# Designing a minibinder against a thioredoxin-like fold

A leucine sits at the heart of this site, on a target strand that pairs with the binder's own. The target is a thioredoxin-like fold domain-containing protein from an unclassified Planctomycetota bacterium.

Target sequence: MGAVTYPNTAVVDFINKYFVPLQVNLQSDSNLPARHRVFWTPTIVILDTDGIEYYRFYGFLPPDEFIPQLQFGLARMALEKQNFRQAIIELNGIVDKHPKSDIAPEAQYWLAVSEYKSTHNVDILLGAWRKLKKDYPNSIWAKKVSFVKD

Starting binder, 66 residues: QKKEKREKRLAKAAESLTSGDPKTLKQFVKLLKKARKKKDKNKPYLVFFNEPNSPLDELYKAIQKR

In silico complex, binder last:
């Protein structure tokens, strides 16, 4: 992970544009090995404006994995709030700009769902899921849509 | 100083995300809403739980300078 990966200008700019950041230093809780909801350090948690959690992820990530994880958190929040237009924006950002990131197959899956929910067009859904199978054939997400006929 | 004390209360209250206790979660949400600036009313929160001397310390410092 190294200090060369952090801080990164693109990461800093992304966070400042889209989030209110808050740091919690676990040293004050060094006697808490049994903190059940934080098993890994670092843990990064995304909350909506009312403080409700929508996404979390773990560990040190290089910028090209960290940014798509942050963007997926925004997409998860949009999905849960049924804001499918915003979900499409965030999910497209991941697939287009970070196609090799670990989260990209899942982003493609939910992109298809979001496009369907926005258009009610089943051909769009199936086409987007076929793209998932084509572009990410070994992913668990492609397996979840294996029923879709080519 | 007053701003610094509020930030420390927010960080301590954020520990409620680790415990899941409903009372401390409610207090955390209340403190978040009081502390956020008007310009940030529509921005979600990003909470970093990290050890001291983590690479995230330097990231957070860089975020605060912008």
């Amino acid at each position: 992970m190294g200090a060369v990966t952090y801080p990164n200008t693109a990461v800093v700019d992304f966070i400042n544009k889209y989030f209110v950041p808050l740091q919690v230093n676990l040293q004050s809780d060094s006697n808490l090995p049994a903190r059940h909801r934080v098993f890994w350090t670092p843990t990064i948690v995304i909350l909506d404006t009312d403080g409700i959690e929508y996404y979390r992820f773990y560990g040190f990530l290089p910028p090209d994995e960290f940014i798509p994880q942050l963007q997926f958190g925004l997409a998860r929040m949009a999905l849960e709030k049924q804001n499918f237009r915003q979900a499409i924006i965030e999910l497209n950002g991941i697939v287009d700009k970070h196609p090799k990131s670990d989260i990209a197959p899942e982003a493609q899956y939910w992109l298809a769902v979001s496009e369907y929910k926005s258009t009610h067009n089943v051909d769009i859904l199936l086409g987007a899921w076929r793209k998932l199978k084509k572009d990410y054939p070994n992913s668990i997400w492609a397996k979840k849509v294996s029923f879709v006929k080519d | 100083q007053k701003k610094e004390k509020r930030e420390k209360r927010l960080a301590k209250a954020a520990e409620s995300l680790t415990s899941g206790d409903p009372k401390t979660l409610k207090q955390f949400v209340k403190l978040l809403k009081k502390a956020r600036k008007k310009k940030d009313k529509n921005k979600p929160y990003l909470v970093f739980f990290n050890e001291p001397n983590s690479p995230l310390d330097e990231l957070y410092k860089a975020i605060q300078k912008r």

That leucine is target Leu22. The binder laid its single strand between target strands, with helices on either side. Every structure and binding effect here is a computational call, and nothing was measured.

## 1. Asn50Arg and Pro52Phe

These swaps were expected to lower affinity. At the end of the binder's strand, arginine kept asparagine's hydrogen bonds, while the loop phenylalanine only grazed target Asn25 and Gln27. Binder Asp57 lost its bond to target Gln23, perhaps displaced by the added bulk.

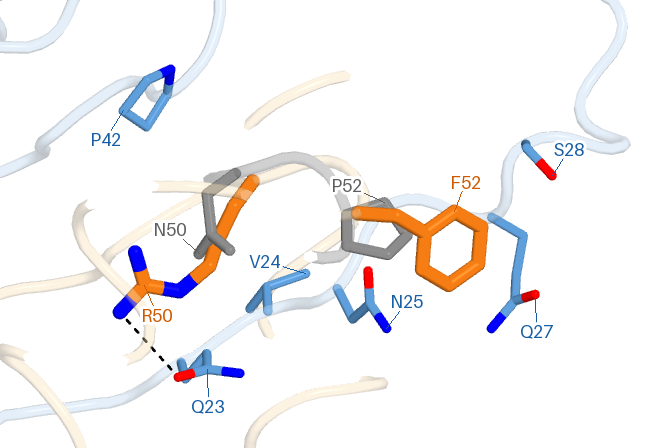
Asn50Arg and Pro52Phe near target Gln23, Asn25 and Gln27, with old side chains gray, new ones orange and target residues blue. These views use one predicted model apiece and draw its polar contacts as dashes; the text follows the consensus of the predictions, so the two can differ.

## 2. Leu17Gln and Ser19Gly

On this prediction, the pair would make binding stronger. In the first helix, Leu17 had rested against target Leu47; glutamine instead hydrogen-bonded to target Glu53 and Arg56, plausibly suiting that charged patch. Loop position 19 had no lasting contact either way. Binder Arg6 also gained a salt bridge to target Asp50. Both swaps entered the running best.

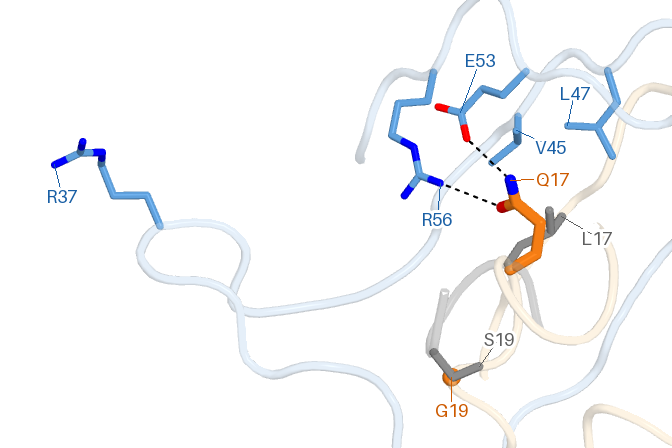
Leu17Gln and Ser19Gly with target Leu47, Glu53 and Arg56.

## 3. Ala13Val and Gln64His

There was reason to expect weaker binding from these swaps. Binder Ala13 had fitted against target Gly51, which valine merely brushed, and binder Gln17 lost its hydrogen bonds. A branched side chain may sit poorly so near the target backbone. Position 64 remained peripheral.

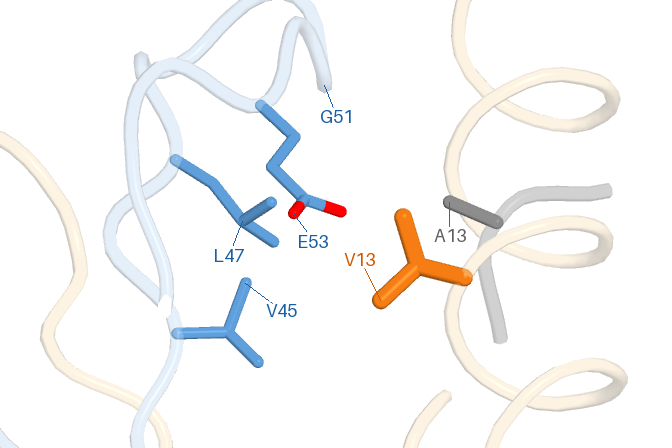
Ala13Val near target Leu47, Gly51 and Glu53, with the old binder laid onto the new pose.

## 4. Gln17Arg and Asp21Thr

In simulations, this candidate bound about as favorably as the running best, which stayed in place. Arginine gave up glutamine's bonds to target Glu53 and Arg56, while the loop threonine reached the backbone of target Asn25. Either these changes offset each other or neither mattered much.

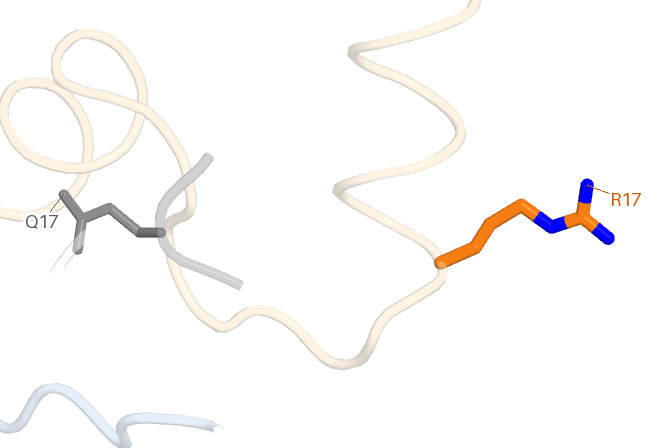
Gln17Arg with the old binder laid onto the new pose and no target residue near enough to draw.

## 5. Phe28Asn

The model's output for Phe28Asn was impaired binding. In the binder's second helix, the ring had leaned on target Val24, and the small, polar asparagine found no stable partner. First-helix contacts with target Asp50 also loosened, suggesting that the ring helped seat both helices.

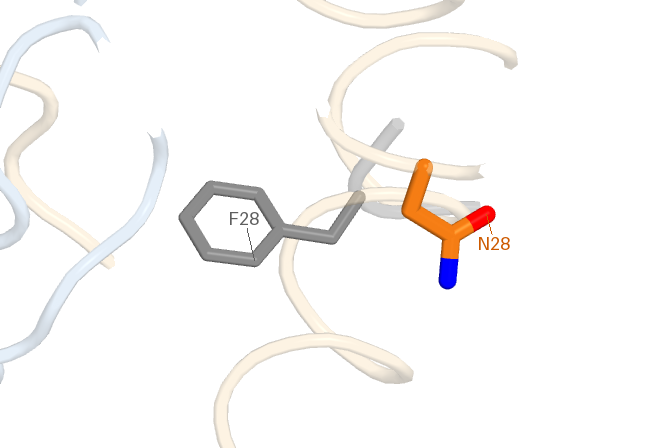
Phe28Asn with the old binder overlaid on the new pose and no target residue within drawing range.

## 6. Pro44Phe and Tyr45Met

In the model, these swaps seemed strongly unfavorable to binding. Just before the binder's strand, phenylalanine kept proline's contacts and added target Tyr18 and Leu74. On the strand, methionine lost tyrosine's hold on target Val20, Leu22 and Asp48. Losing that broad ring, or proline's rigidity, could explain the drop.

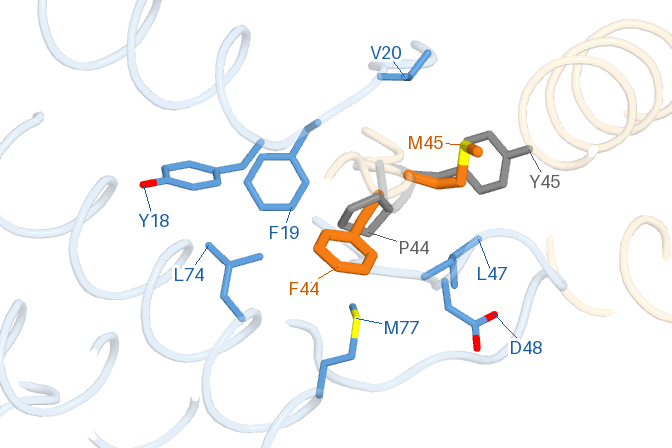
Pro44Phe and Tyr45Met among target Phe19, Val20, Leu47 and Met77.

## 7. Leu59His and Tyr60Asn

This pair was expected to lower affinity. In the binder's third helix, Leu59 had touched target Val11, and Tyr60 had covered target Pro21, Leu22 and Gln23 while bonding to their strand's backbone. Neither polar replacement held a contact, probably leaving nonpolar surface uncovered.

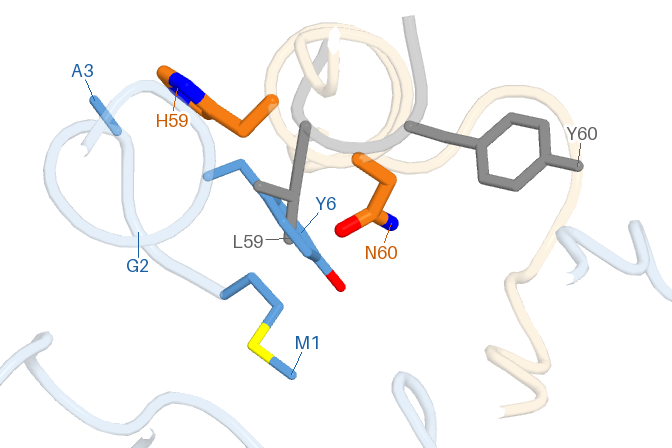
Leu59His and Tyr60Asn near target Met1, Ala3 and Tyr6, with the old binder laid onto the new pose.

## 8. Leu59Glu

By this prediction, Leu59Glu alone would weaken binding. Glutamate lost target Val11 and only skimmed target Phe60. A charge is costly to bury among nonpolar residues, and together with the histidine candidate, this suggested a preference for hydrophobic side chains here.

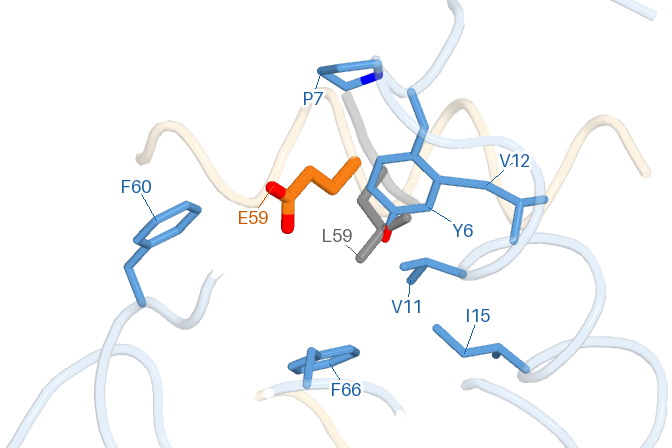
Leu59Glu beside target Val11, Phe60 and Phe66.

## 9. Arg9Glu and Ile63Gln

There were grounds to expect much weaker binding from these swaps. Binder Arg9 had formed a salt bridge with target Asp50, which a like-charged glutamate could not replace. In the third helix, glutamine kept isoleucine's contacts with target Val12 and Pro21 but lost Ile15 and Asn16. Either loss could have been responsible.

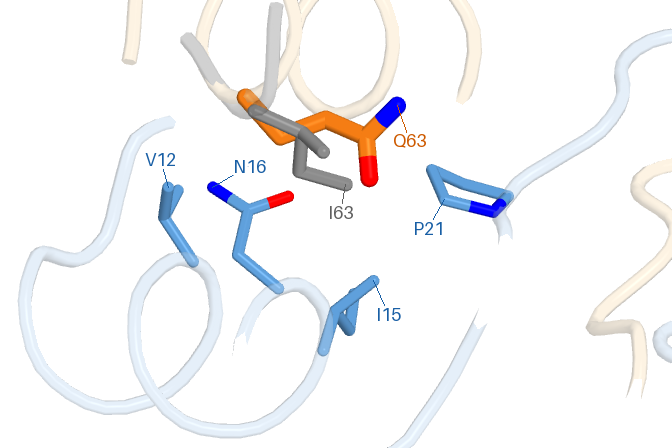
Ile63Gln against target Val12, Ile15 and Pro21.

## 10. Arg6Ser and Leu46Trp

The simulated candidate bound far less favorably than the running best. Serine traded binder Arg6's salt bridge with target Asp50 for a bond to its backbone. On the strand, Leu46 had filled a pocket of target Ile15, Phe19, Ile44, Ile46 and Leu70. Tryptophan added target Pro21 and Phe66 but lost Ile46, perhaps being too large to settle in.

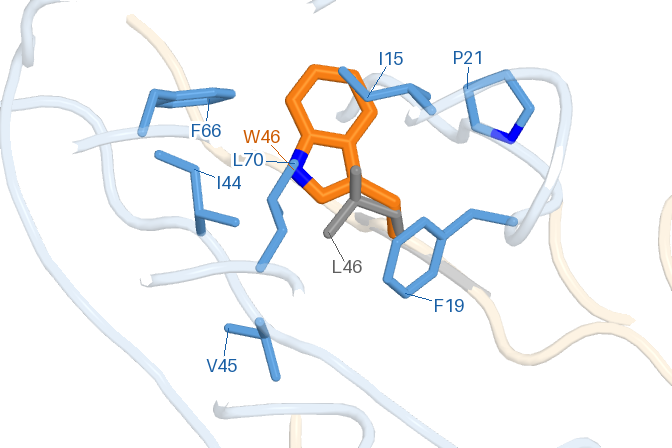
Leu46Trp among target Ile15, Phe19, Ile44 and Phe66.

## 11. Phe49His

For Phe49His, the model returned improved binding. This strand position kept its backbone bond to target Thr43 and its contact with Val24, exchanging target Leu26 and Val45 for packing on Val38 and Thr43. A smaller, more polar ring may fit better beside threonine. Binder Leu56 also gained target Ile44 and Phe66, although binder Gln17 lost its hydrogen bonds. His49 joined the running best.

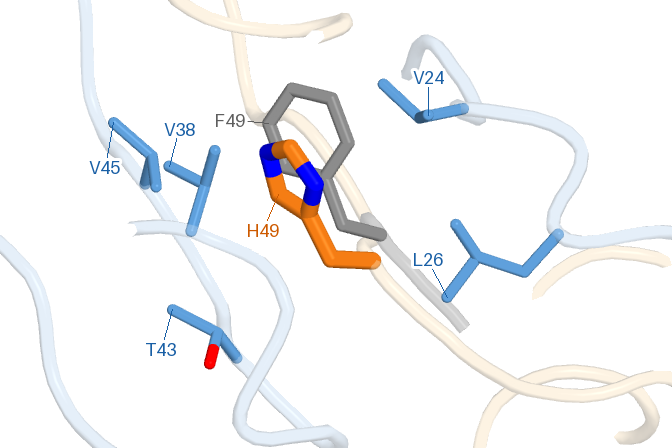
Phe49His with target Val24, Val38 and Thr43.

## 12. Thr24Ser and Val47Ala

These swaps appeared highly unfavorable to predicted binding. Binder Thr24, in the second helix, had little contact to lose. On the strand, alanine kept valine's backbone bond to target Val45 but touched Leu22 instead of Leu47. Alanine fills less space and favors strands less, either of which might have hurt.

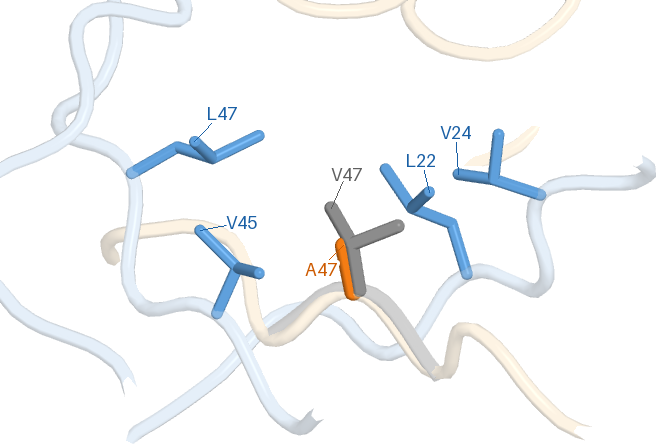
Val47Ala between target Leu22, Val45 and Leu47.

## 13. Thr24Ser and Leu32Tyr

This combination was expected to lower affinity sharply. Serine bonded to the backbone of target Asn25. Tyrosine, replacing a second-helix leucine that grazed target Leu22, bonded to the backbone of target Thr49 and Gly51, while binder Leu10 lost target Asp50. The contacts did not explain so large a drop. Thr24Ser, shared with the previous candidate, was a suspect but was never tested alone.

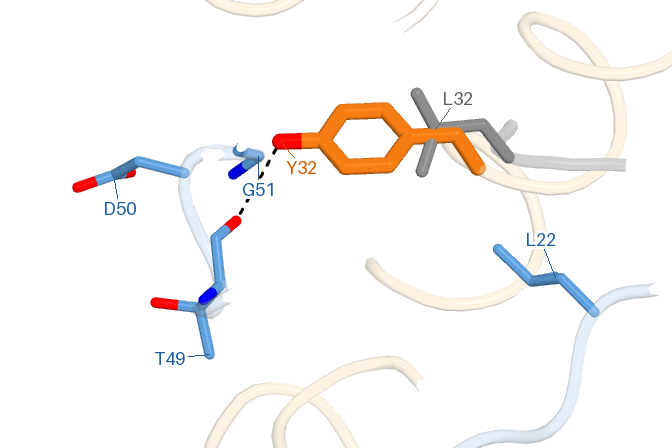
Leu32Tyr near target Leu22, Thr49 and Gly51.

## 14. Leu31Gln and Asn50Ser

According to the prediction, these swaps would strengthen binding. Binder Leu31 had hardly reached target Leu22 and Gln23; glutamine packed against both and bonded to Gln23's backbone. Serine kept asparagine's bond to Gln23 and restored backbone pairing with target Val24 and Leu26, possibly because it needed less room. Both were carried forward, their contributions unseparated.

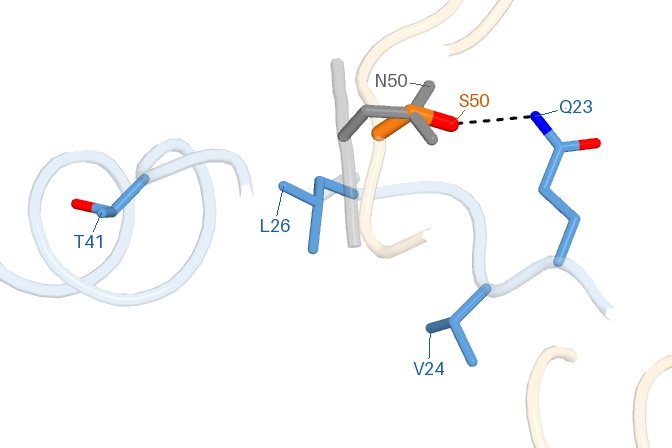
Asn50Ser beside target Gln23, Val24 and Leu26.

## 15. Leu46Phe

There was reason to expect that Leu46Phe would make binding much weaker. Like tryptophan, the ring gained target Phe66 and lost target Ile46, with strand pairing intact. Binder Phe48 came off target Ile44, and binder Leu56 off Phe66, suggesting crowding. This time the pocket swap acted alone.

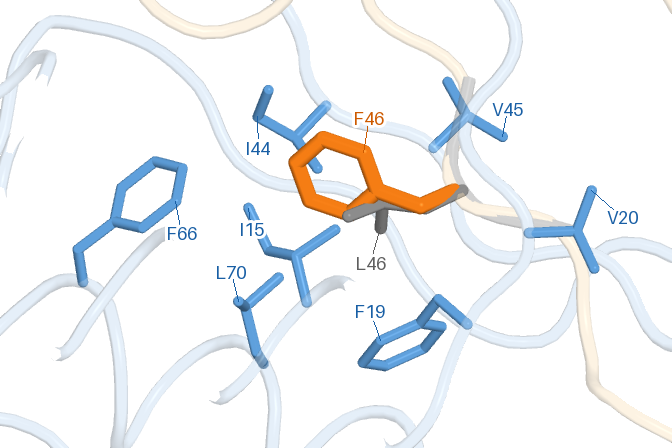
Leu46Phe with target Ile15, Ile44, Phe66 and Leu70.

## 16. Leu46Tyr and Glu51Gln

In simulations, this candidate bound much less favorably than the running best. Tyrosine repeated phenylalanine's pocket contacts and its neighbors' losses, and brought a hydroxyl into nonpolar surroundings. The loop glutamine settled more firmly than glutamate on target Leu26. The ring was the likelier cause.

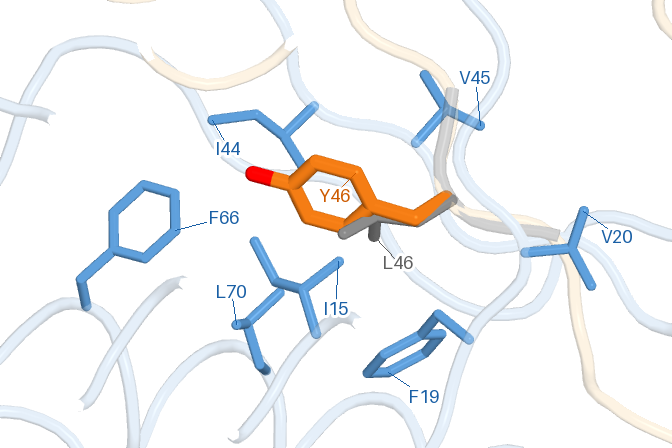
Leu46Tyr with target Phe19, Ile44, Phe66 and Leu70.

## 17. Tyr45Ile

The model reported impaired binding for Tyr45Ile. Isoleucine kept the strand's backbone bond and its packing on target Leu22 and Leu47, but lost target Val20, Asp48 and Thr49. Like methionine, it apparently could not span the surface that tyrosine covered.

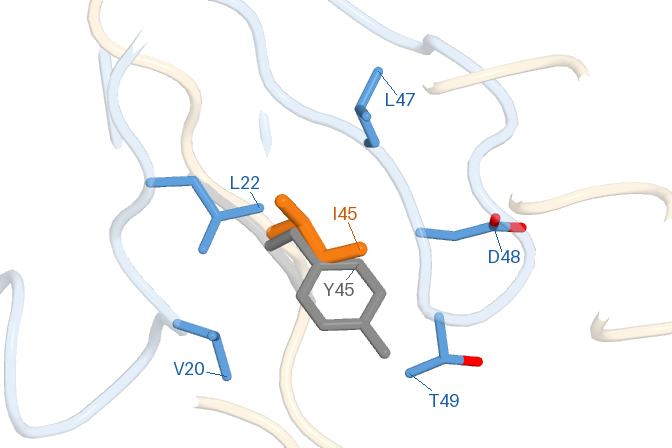
Tyr45Ile near target Val20, Leu22, Leu47 and Thr49.

## What this target wants

The best design was candidate 14, carrying Leu17Gln, Ser19Gly, Leu31Gln, Phe49His and Asn50Ser. Its predicted binding was far better than the start's, with a confidently modelled interface.

Final sequence: QKKEKREKRLAKAAESQTGGDPKTLKQFVKQLKKARKKKDKNKPYLVFHSEPNSPLDELYKAIQKR

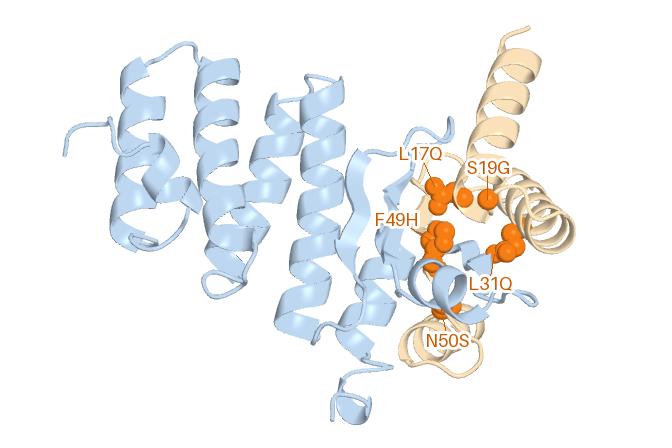
The final complex, with the target pale blue, the binder pale orange and side chains that differ from the start as orange spheres.

The predictions favor a binder strand paired with target Val20 to Leu26 on one side and target Thr43 to Leu47 on the other. Along it, they prefer a broad tyrosine at binder position 45, leucine in the pocket at 46 and histidine over phenylalanine at 49. Valine at 47 and a small, polar serine at 50 have support only from paired swaps.

In the binder's helices, they favor an aromatic ring at 28 and a hydrophobic side chain at 59. Paired swaps more tentatively support arginines at 6 and 9 facing target Asp50, a small residue at 13, glutamine at 31, tyrosine at 60 and isoleucine at 63. Gln17's hydrogen bonds appear dispensable.

Above all, the predictions argue against aromatic rings at binder position 46, narrower side chains at 45, and polar or charged replacements at 28 and 59.